Swapping residues in a small binder to a Methylococcaceae phosphoribosyltransferase

The target is hypoxanthine-guanine phosphoribosyltransferase from Methylococcaceae, possibly a single domain of it.

Target sequence: MTLLEEIRRVADEATCLYTHAEVHEAIKAMAARITIELQDAHPIILTVLNGGIFFAGELLLHLPFPLEVDSLKAGRYQGATAGTTMTWTLRPSLSLKDRTVLVVDDILDEGITLSEIIRFCEQEGAKDIYSAVLVDKMIGKEKPATANFVGLVTENHYLFGYGLDYKNHLRNWPGVYACQTVY

Starting binder: MRRRRPDRDEIRREYEEVAAAYDRLAARLQRLKGDGSLSPEERARMMAELDRLVERMLELAEELRR

Structure prediction before any mutation:
């Protein structure tokens, strides 16, 4: 089975957990909560690439107050010798010193990446650090980080859509979907 | 006759009531989707009410910026 055939099969077999409309309403509800907390803080929004693009793009248009936008890209090193090393391919260009920061990502899964991003923001001198995730996944164990703002909660499925990927594909599916089979 | 503008505490209280109503309706929608008891018409009415609640949350949140 080719990769493209696999991707199409995964998409065809998936269960839609949250439709596009449902995700949209959840994002607006989160925007209201963020507005209450941050509208006077002049925050820097740090979008975690690439997964956070879809969620952040919609969320930010509902924030009716001044803010700055930047991004980062970080992930865990993948290899037999790597252990737990983080690889940073893009760091923010704005200074975070004495700023309020809102980290925006598509999912809080095990929480390791979010925890390292928060530590990075602390090391850069941020005054206050908040996090917003579209999806918080219930994985049955404690996580090293929690999110201040959560859009949706799911069971421990393999997810795609709204920025979440299956083998770097299906991020553009309009909704949050659970795979039936992971190949 | 002038209508009294609500103060910040009144706005926050209304926001919390509306947000709680949103949370309850969203949870109910997910439960009903899971057990298959939701007609297309009822789903549409619930989605319209969710939209109404969230738009009110956005309005109230913005009013609290003062």
């Amino acid at each position: 089975m080719t990769l493209l055939e696999e991707i199409r099969r995964v998409a065809d077999e998936a269960t839609c957990l949250y439709t596009h409309a449902e995700v949209h309403e959840a994002i607006k509800a989160m925007a209201a909560r963020i507005t209450i907390e941050l509208q006077d803080a002049h925050p820097i929004i740090l979008t975690v690439l690439n997964g956070g693009i879809f969620f952040a793009g919609e969320l930010l248009l509902h924030l009716p107050f001044p803010l700055e936008v930047d991004s980062l890209k970080a992930g865990r090193y993948q290899g037999a010798t790597a252990g737990t090393t983080m690889t940073w391919t893009l760091r923010p260009s704005l200074s975070l010193k004495d700023r309020t920061v809102l980290v925006v990502d598509d999912i809080l899964d095990e929480g390791i990446t979010l925890s390292e991003i928060i530590r990075f923001c602390e090391q850069e001198g941020a005054k206050d650090i908040y996090s917003a995730v579209l999806v918080d996944k219930m994985i049955g164990k404690e996580k090293p980080a929690t999110a201040n703002f959560v859009g949706l909660v799911t069971e421990n499925h393999y997810l795609f859509g709204y920025g979440l990927d299956y083998k770097n594909h299906l991020r553009n599916w309009p909704g949050v979907y659970a795979c039936q089979t992971v190949y | 006759m002038r209508r009294r503008r609500p103060d910040r505490d009144e706005i926050r209280r209304e926001y919390e009531e509306v947000a709680a109503a949103y949370d309850r309706l969203a949870a109910r929608l997910q439960r009903l989707k899971g057990d298959g008891s939701l007609s297309p018409e009822e789903r549409a009415r619930m989605m319209a009410e969710l939209d109404r609640l969230v738009e009110r949350m956005l309005e109230l949140a913005e009013e609290l910026r003062r």

Every structure and every binding outcome described here was computed; none was measured.

The first mutant was K33T, on the binder's helix 1. For K33T, predicted binding to the target was lower. K33 had packed on the target's E22, formed a salt bridge with it, and used its side chain to hydrogen-bond the backbone of the target's L17. T33 only grazed E22. The likely reason is that threonine is short and uncharged, so it could not replace a charge pair with an acid. The starting design remained the running best.

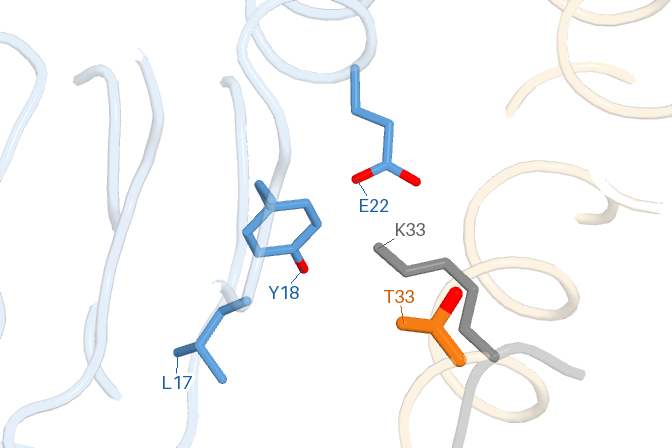
K33T beside the target's L17, Y18 and E22, with the old side chain in gray, the new one in orange and the target's residues in blue. Dashes in these pictures mark polar contacts in a single prediction; some don't hold up in repeat predictions, and the text doesn't count them.

The next mutant paired L29R on helix 1 with L58F on helix 2. Here was the call for L29R/L58F: modelled binding was up. R29 still packed on the target's E22, as L29 had, but now placed a positive charge near that acid. F58 kept the target's A31 and A32, gave up K28 and reached P64. Elsewhere, the binder's R12 gained a salt bridge with the target's E37, while E55 lost one with K28. Charge at 29 and a larger hydrophobic surface at 58 may both have helped, but the pair was not separated. Both swaps were carried forward.

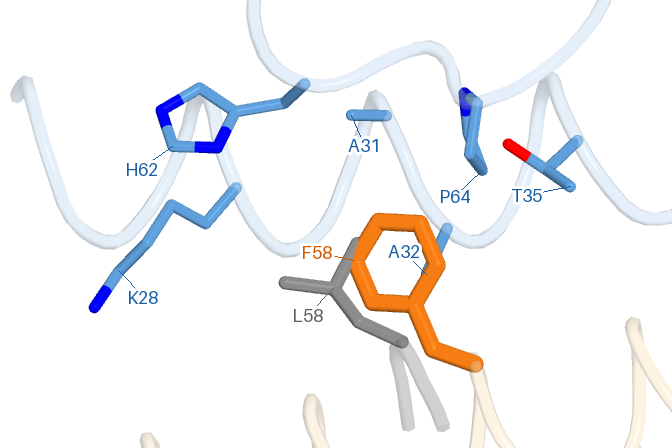
L58F beside the target's K28, A31, A32, T35, H62 and P64.

Two arginines came next on helix 1, Q30R and K33R. With Q30R/K33R introduced, the predicted verdict for binding was impairment. Q30 had packed on the target's Y18; R30 turned to V153 instead. R33 kept its side-chain hydrogen bond to the backbone of the target's L17 and packed on that residue, but lost both the packing and the salt bridge with E22. Losing that charge pair could account for the drop, though R30 may share the blame. Neither swap was kept.

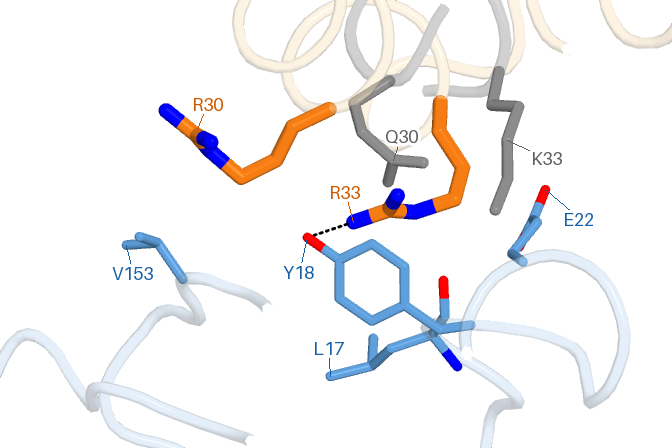
Q30R and K33R beside the target's L17, Y18, E22 and V153.

Y22W on helix 1 was then joined with L64I near the end of helix 2. What Y22W/L64I produced, where the target is concerned, was unaltered predicted binding. Y22 had packed on the target's E25 and A29, and the larger W22 added A26. I64 packed on the target's I36, which L64 had only brushed. R29 gained salt bridges with E22 and E25, yet K33 lost its hydrogen bond to L17, and M47 and L50 each lost a packing contact. Gains and losses may have cancelled. The running best stayed as it was.

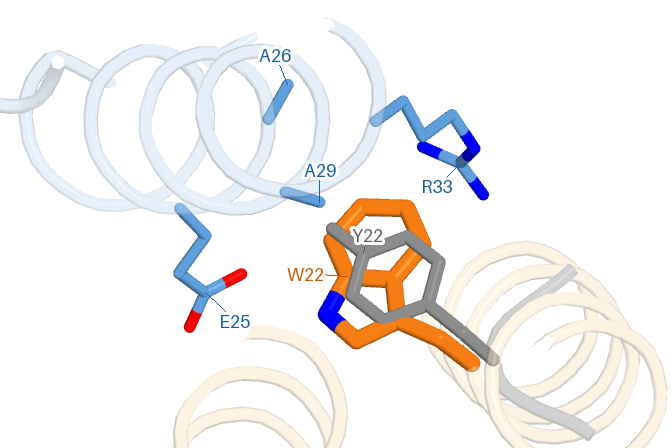
Y22W beside the target's E25, A26, A29 and R33.

R66K changed the last residue of the binder, in its terminal loop. For R66K, expected binding to the target was steady. R66 had packed on the target's D40; K66 did the same and added a hydrogen bond from its own backbone. L64 also came to pack on the target's I36. Lysine and arginine are both positively charged, so either plausibly suits a spot beside an acid. The swap was not carried forward.

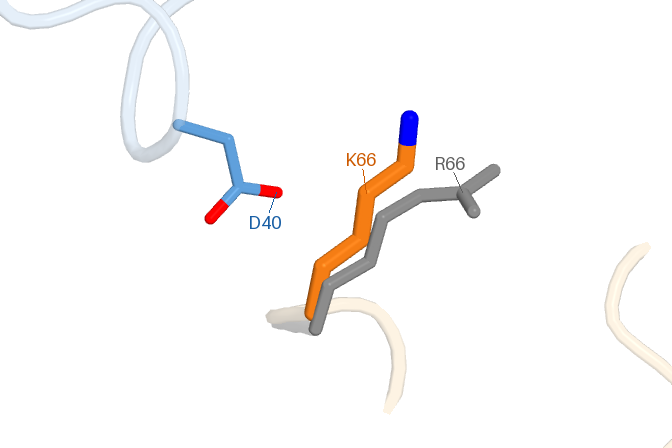
R66K beside the target's D40.

Two larger side chains were then placed on helix 2, M57W and A61E. Here was the call for M57W/A61E: predicted binding was far down. M57 had packed on the target's A32 and R33. A61 had packed on T35 and I36, with its backbone hydrogen-bonded to Q39. The mutant's placement on the target could not be modelled with confidence, so its new contacts cannot be read. Crowding is a reasonable suspicion, since both residues grew considerably, but neither can be singled out. Both were dropped.

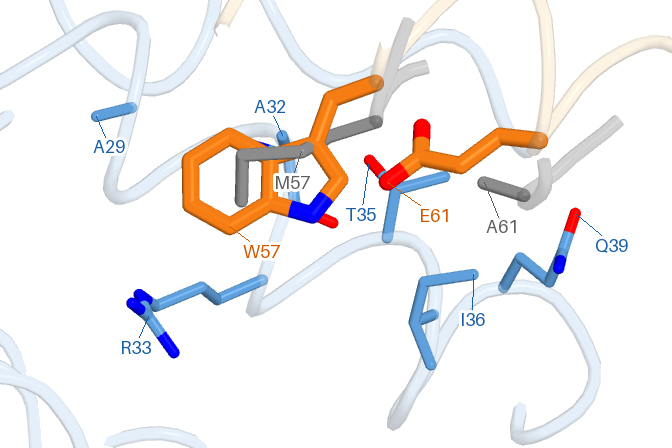
M57W and A61E beside the target's A29, A32, R33, T35, I36 and Q39.

Y15F, on helix 1, removed a single hydroxyl. With Y15F introduced, the predicted verdict for binding was improvement. Y15 had packed on the target's R33 and I36, and F15 held both while adding A32. Around it, the backbone of A19 gained a hydrogen bond to R33, R29 a salt bridge with E22, and the side chain of Q30 a hydrogen bond to the backbone of L17. A less polar ring probably fits better against alanine and isoleucine. This swap stood alone, so the predicted gain belongs to it, and F15 joined the running best.

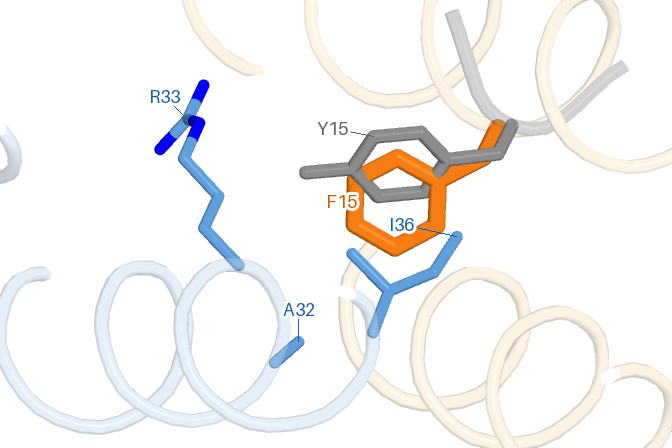
Y15F beside the target's A32, R33 and I36.

R3Y in the binder's leading loop was combined with E16Y on helix 1. What R3Y/E16Y produced, where the target is concerned, was unaltered modelled binding. Position 3 had no steady contact with the target before or after. E16 had none either, whereas Y16 hydrogen-bonded the target's E37. The contacts do not show why this new bond brought no predicted benefit. The running best did not change.

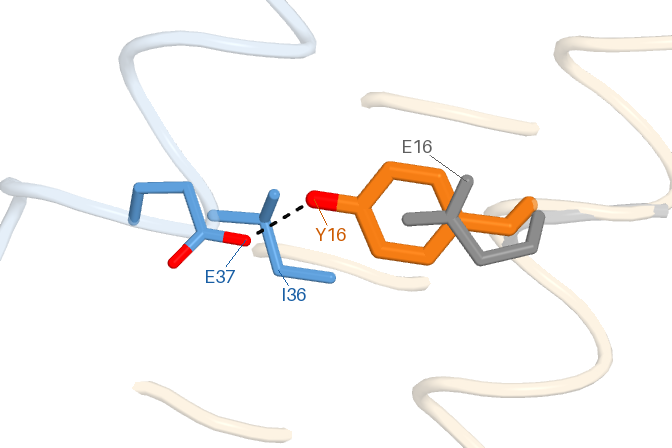
E16Y beside the target's I36 and E37.

Y22W returned, this time with F58N on helix 2. For Y22W/F58N, predicted binding to the target was steady. W22 again added the target's A26 to E25 and A29, and its side chain hydrogen-bonded E25 itself, where Y22 had bonded that residue's backbone. F58 had packed on A31, A32, T35 and P64, but N58 only touched A32 lightly. The backbone of D51 gained a hydrogen bond to E25, and R65 one to Q39. The extra contacts may have made up for the lost hydrophobic packing at 58. Neither swap was kept.

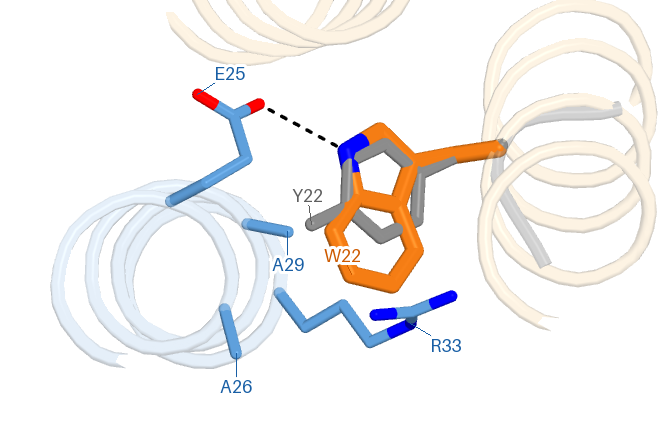
Y22W beside the target's E25, A26, A29 and R33.

E16Y was tried again, now with R66Q in the terminal loop. Here was the call for E16Y/R66Q: computed binding was flat. Y16 formed the same hydrogen bond to the target's E37. Q66 still packed on the target's D40 and kept the hydrogen bond from its backbone. That bond does not use the side chain, which may be why losing the positive charge cost little. The running best stood.

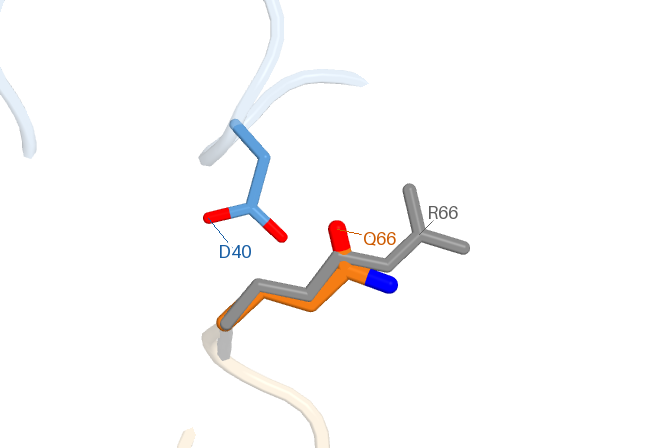
R66Q beside the target's D40.

Y22W next accompanied A61L on helix 2. With Y22W/A61L introduced, the predicted verdict for binding was impairment. W22 packed on the target's E25, A26 and A29. L61 added A32 to T35 and I36, but the backbone hydrogen bond to Q39 vanished. R65 also lost its packing on Q39, and R66 both of its contacts with D40. The bulkier leucine may have pushed the end of the binder away from the target. Both swaps were set aside.

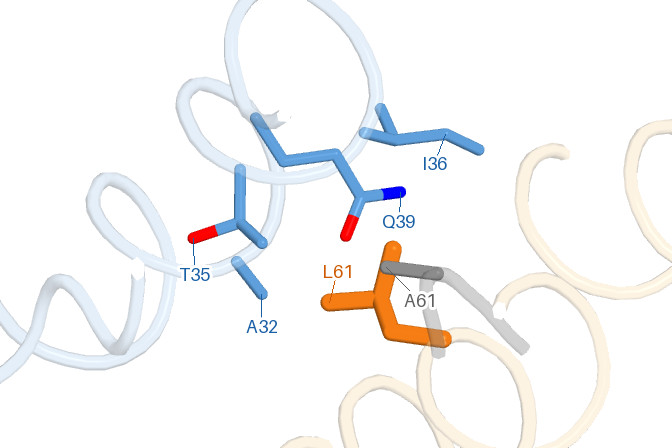
A61L beside the target's A32, T35, I36 and Q39.

A21E on helix 1 and S37T in the loop between the helices came together. What A21E/S37T produced, where the target is concerned, was unaltered predicted binding. None of the four side chains, old or new, made a steady contact with the target. Positions this detached from the interface would be expected to matter little. The running best was unchanged.

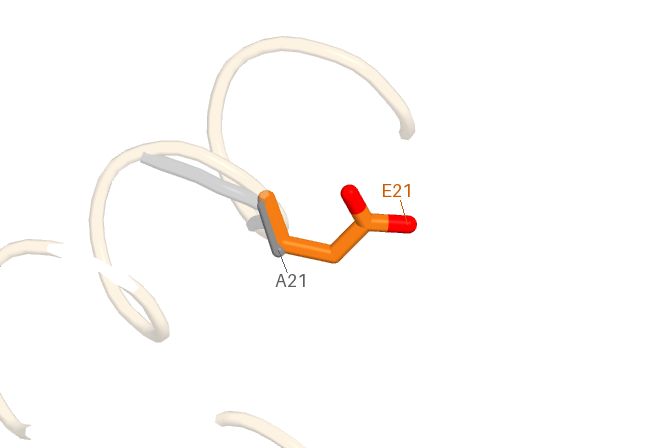
A21E, with no target residue close enough to be drawn.

R66K was repeated, now in the binder carrying F15. For R66K, modelled binding to the target was steady. K66 packed on the target's D40 and hydrogen-bonded it through its backbone, exactly as R66 had. With the charge and contacts both retained, little difference would be expected. R66 stayed.

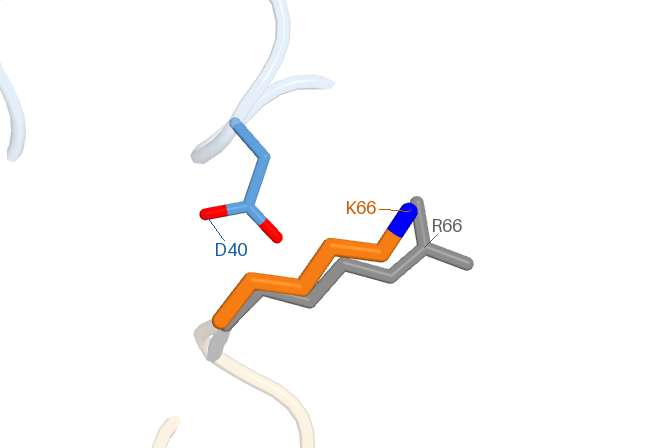
R66K in the F15 background, beside the target's D40.

Y22F on helix 1 was paired with A61V on helix 2. Here was the call for Y22F/A61V: predicted binding was down. F22 still packed on the target's E25 and A29 but, without a hydroxyl, lost the hydrogen bond to E25's backbone. V61 kept T35 and lost both I36 and the backbone bond to Q39. D51's salt bridge with K28 and F58's packing on P64 went too. Lost polar contacts probably contributed, but the two swaps cannot be told apart. Neither went forward.

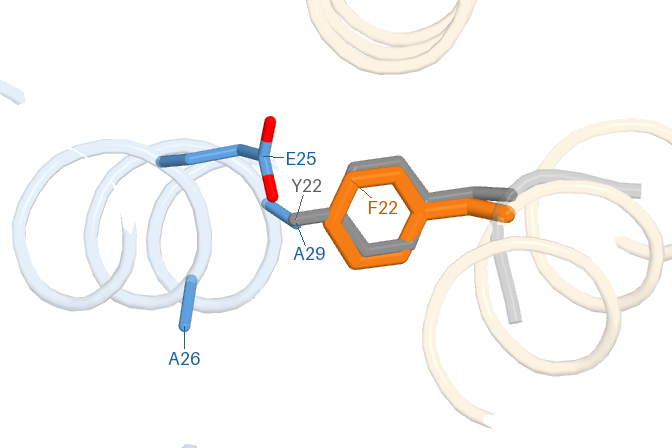
Y22F beside the target's E25, A26 and A29.

K33R was then tested alone. With K33R introduced, the expected verdict for binding was no change. R33 reproduced all that K33 did: packing and a salt bridge with the target's E22, and a side-chain hydrogen bond to the backbone of L17. Either positive charge seems able to serve this acid. That casts some suspicion on Q30R in the earlier double mutant, although the background had since changed. K33 was retained.

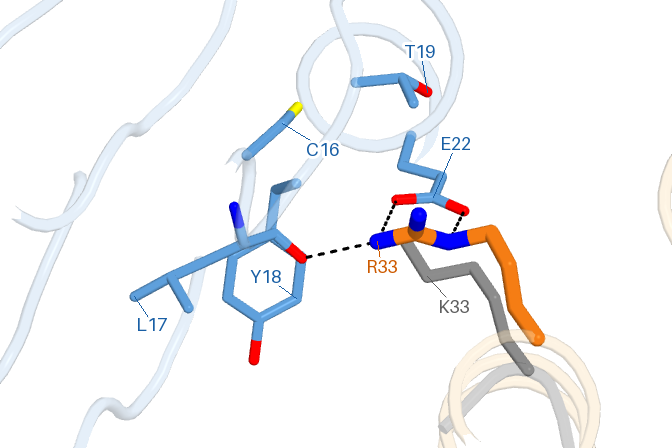
K33R beside the target's C16, L17, Y18, T19 and E22.

Y22W came back with R43Y on helix 2. What Y22W/R43Y produced, where the target is concerned, was tighter predicted binding. W22 packed on the target's E25, A26 and A29, and its side chain hydrogen-bonded E25. R43 had held E22 by a salt bridge; Y43 replaced that with a hydrogen bond and packing. K33 lost its bond to L17, and M47 its packing on E25. Aromatic rings that can also hydrogen-bond may suit this acidic patch, though credit remains shared. Both swaps were carried forward.

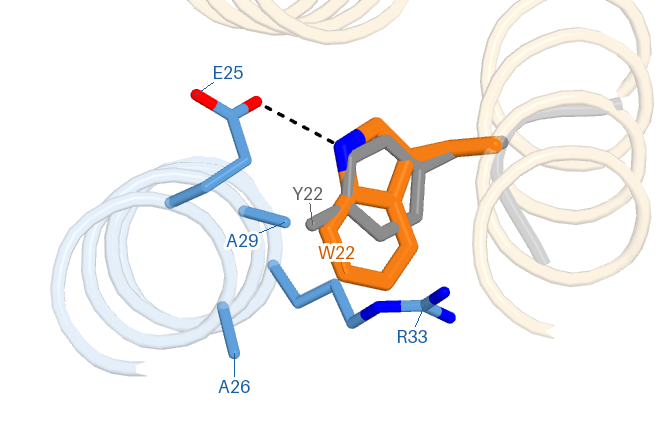
Y22W beside the target's E25, A26, A29 and R33.

D23L on helix 1 was joined with Y43V on helix 2. For D23L/Y43V, predicted binding to the target was lower. D23 had formed a salt bridge with the target's R33, and Y43 had packed on and hydrogen-bonded E22. L23 and V43 made no steady contact at all. Neither hydrophobic side chain could replace those polar interactions, which probably explains the drop without dividing it between them. The running best remained.

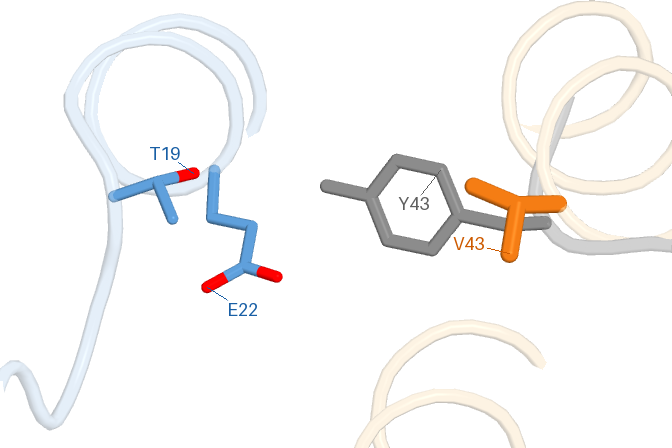
Y43V beside the target's T19 and E22.

The overall best was therefore the starting design with Y15F, Y22W, L29R, R43Y and L58F, predicted to bind far better than the start.

Final binder: MRRRRPDRDEIRREFEEVAAAWDRLAARRQRLKGDGSLSPEEYARMMAELDRLVERMFELAEELRR

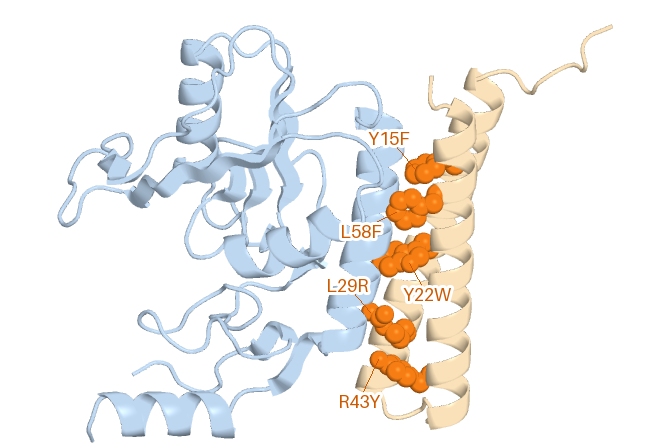
The whole final complex, with the target in pale blue, the binder in pale orange and the side chains that differ from the start as orange spheres.

What the predictions favor is a binder whose two helices match a target surface of mixed character. Near the target's E22, they favor a positive charge at 33, where lysine and arginine served equally well alone and threonine did not. Arginine at 29 and tyrosine at 43 also suit this acid, though each arrived with a partner. Near E25, A26 and A29, tryptophan at 22 is a reasonable choice, but its results always depended on the company it kept. D23 is worth keeping for its salt bridge with the target's R33.

Against A32 and I36, phenylalanine at 15 has the clearest support, having been tested alone. Phenylalanine at 58 packs well on A31, A32 and P64, yet asparagine there was tolerated alongside W22, so its value is less certain. Position 61 is best left as a small alanine: glutamate, leucine and valine all appeared in weaker predicted mutants, though never alone. Tryptophan at 57 and arginine at 30 carry similar, unresolved warnings. Position 66 accepted lysine and, beside E16Y, glutamine, while changes at 3, 16, 21 and 37 brought no predicted gain. Effort is better spent on the side chains facing the target's acids and its alanine-rich helix, without adding bulk at 61 or stripping away charge partners.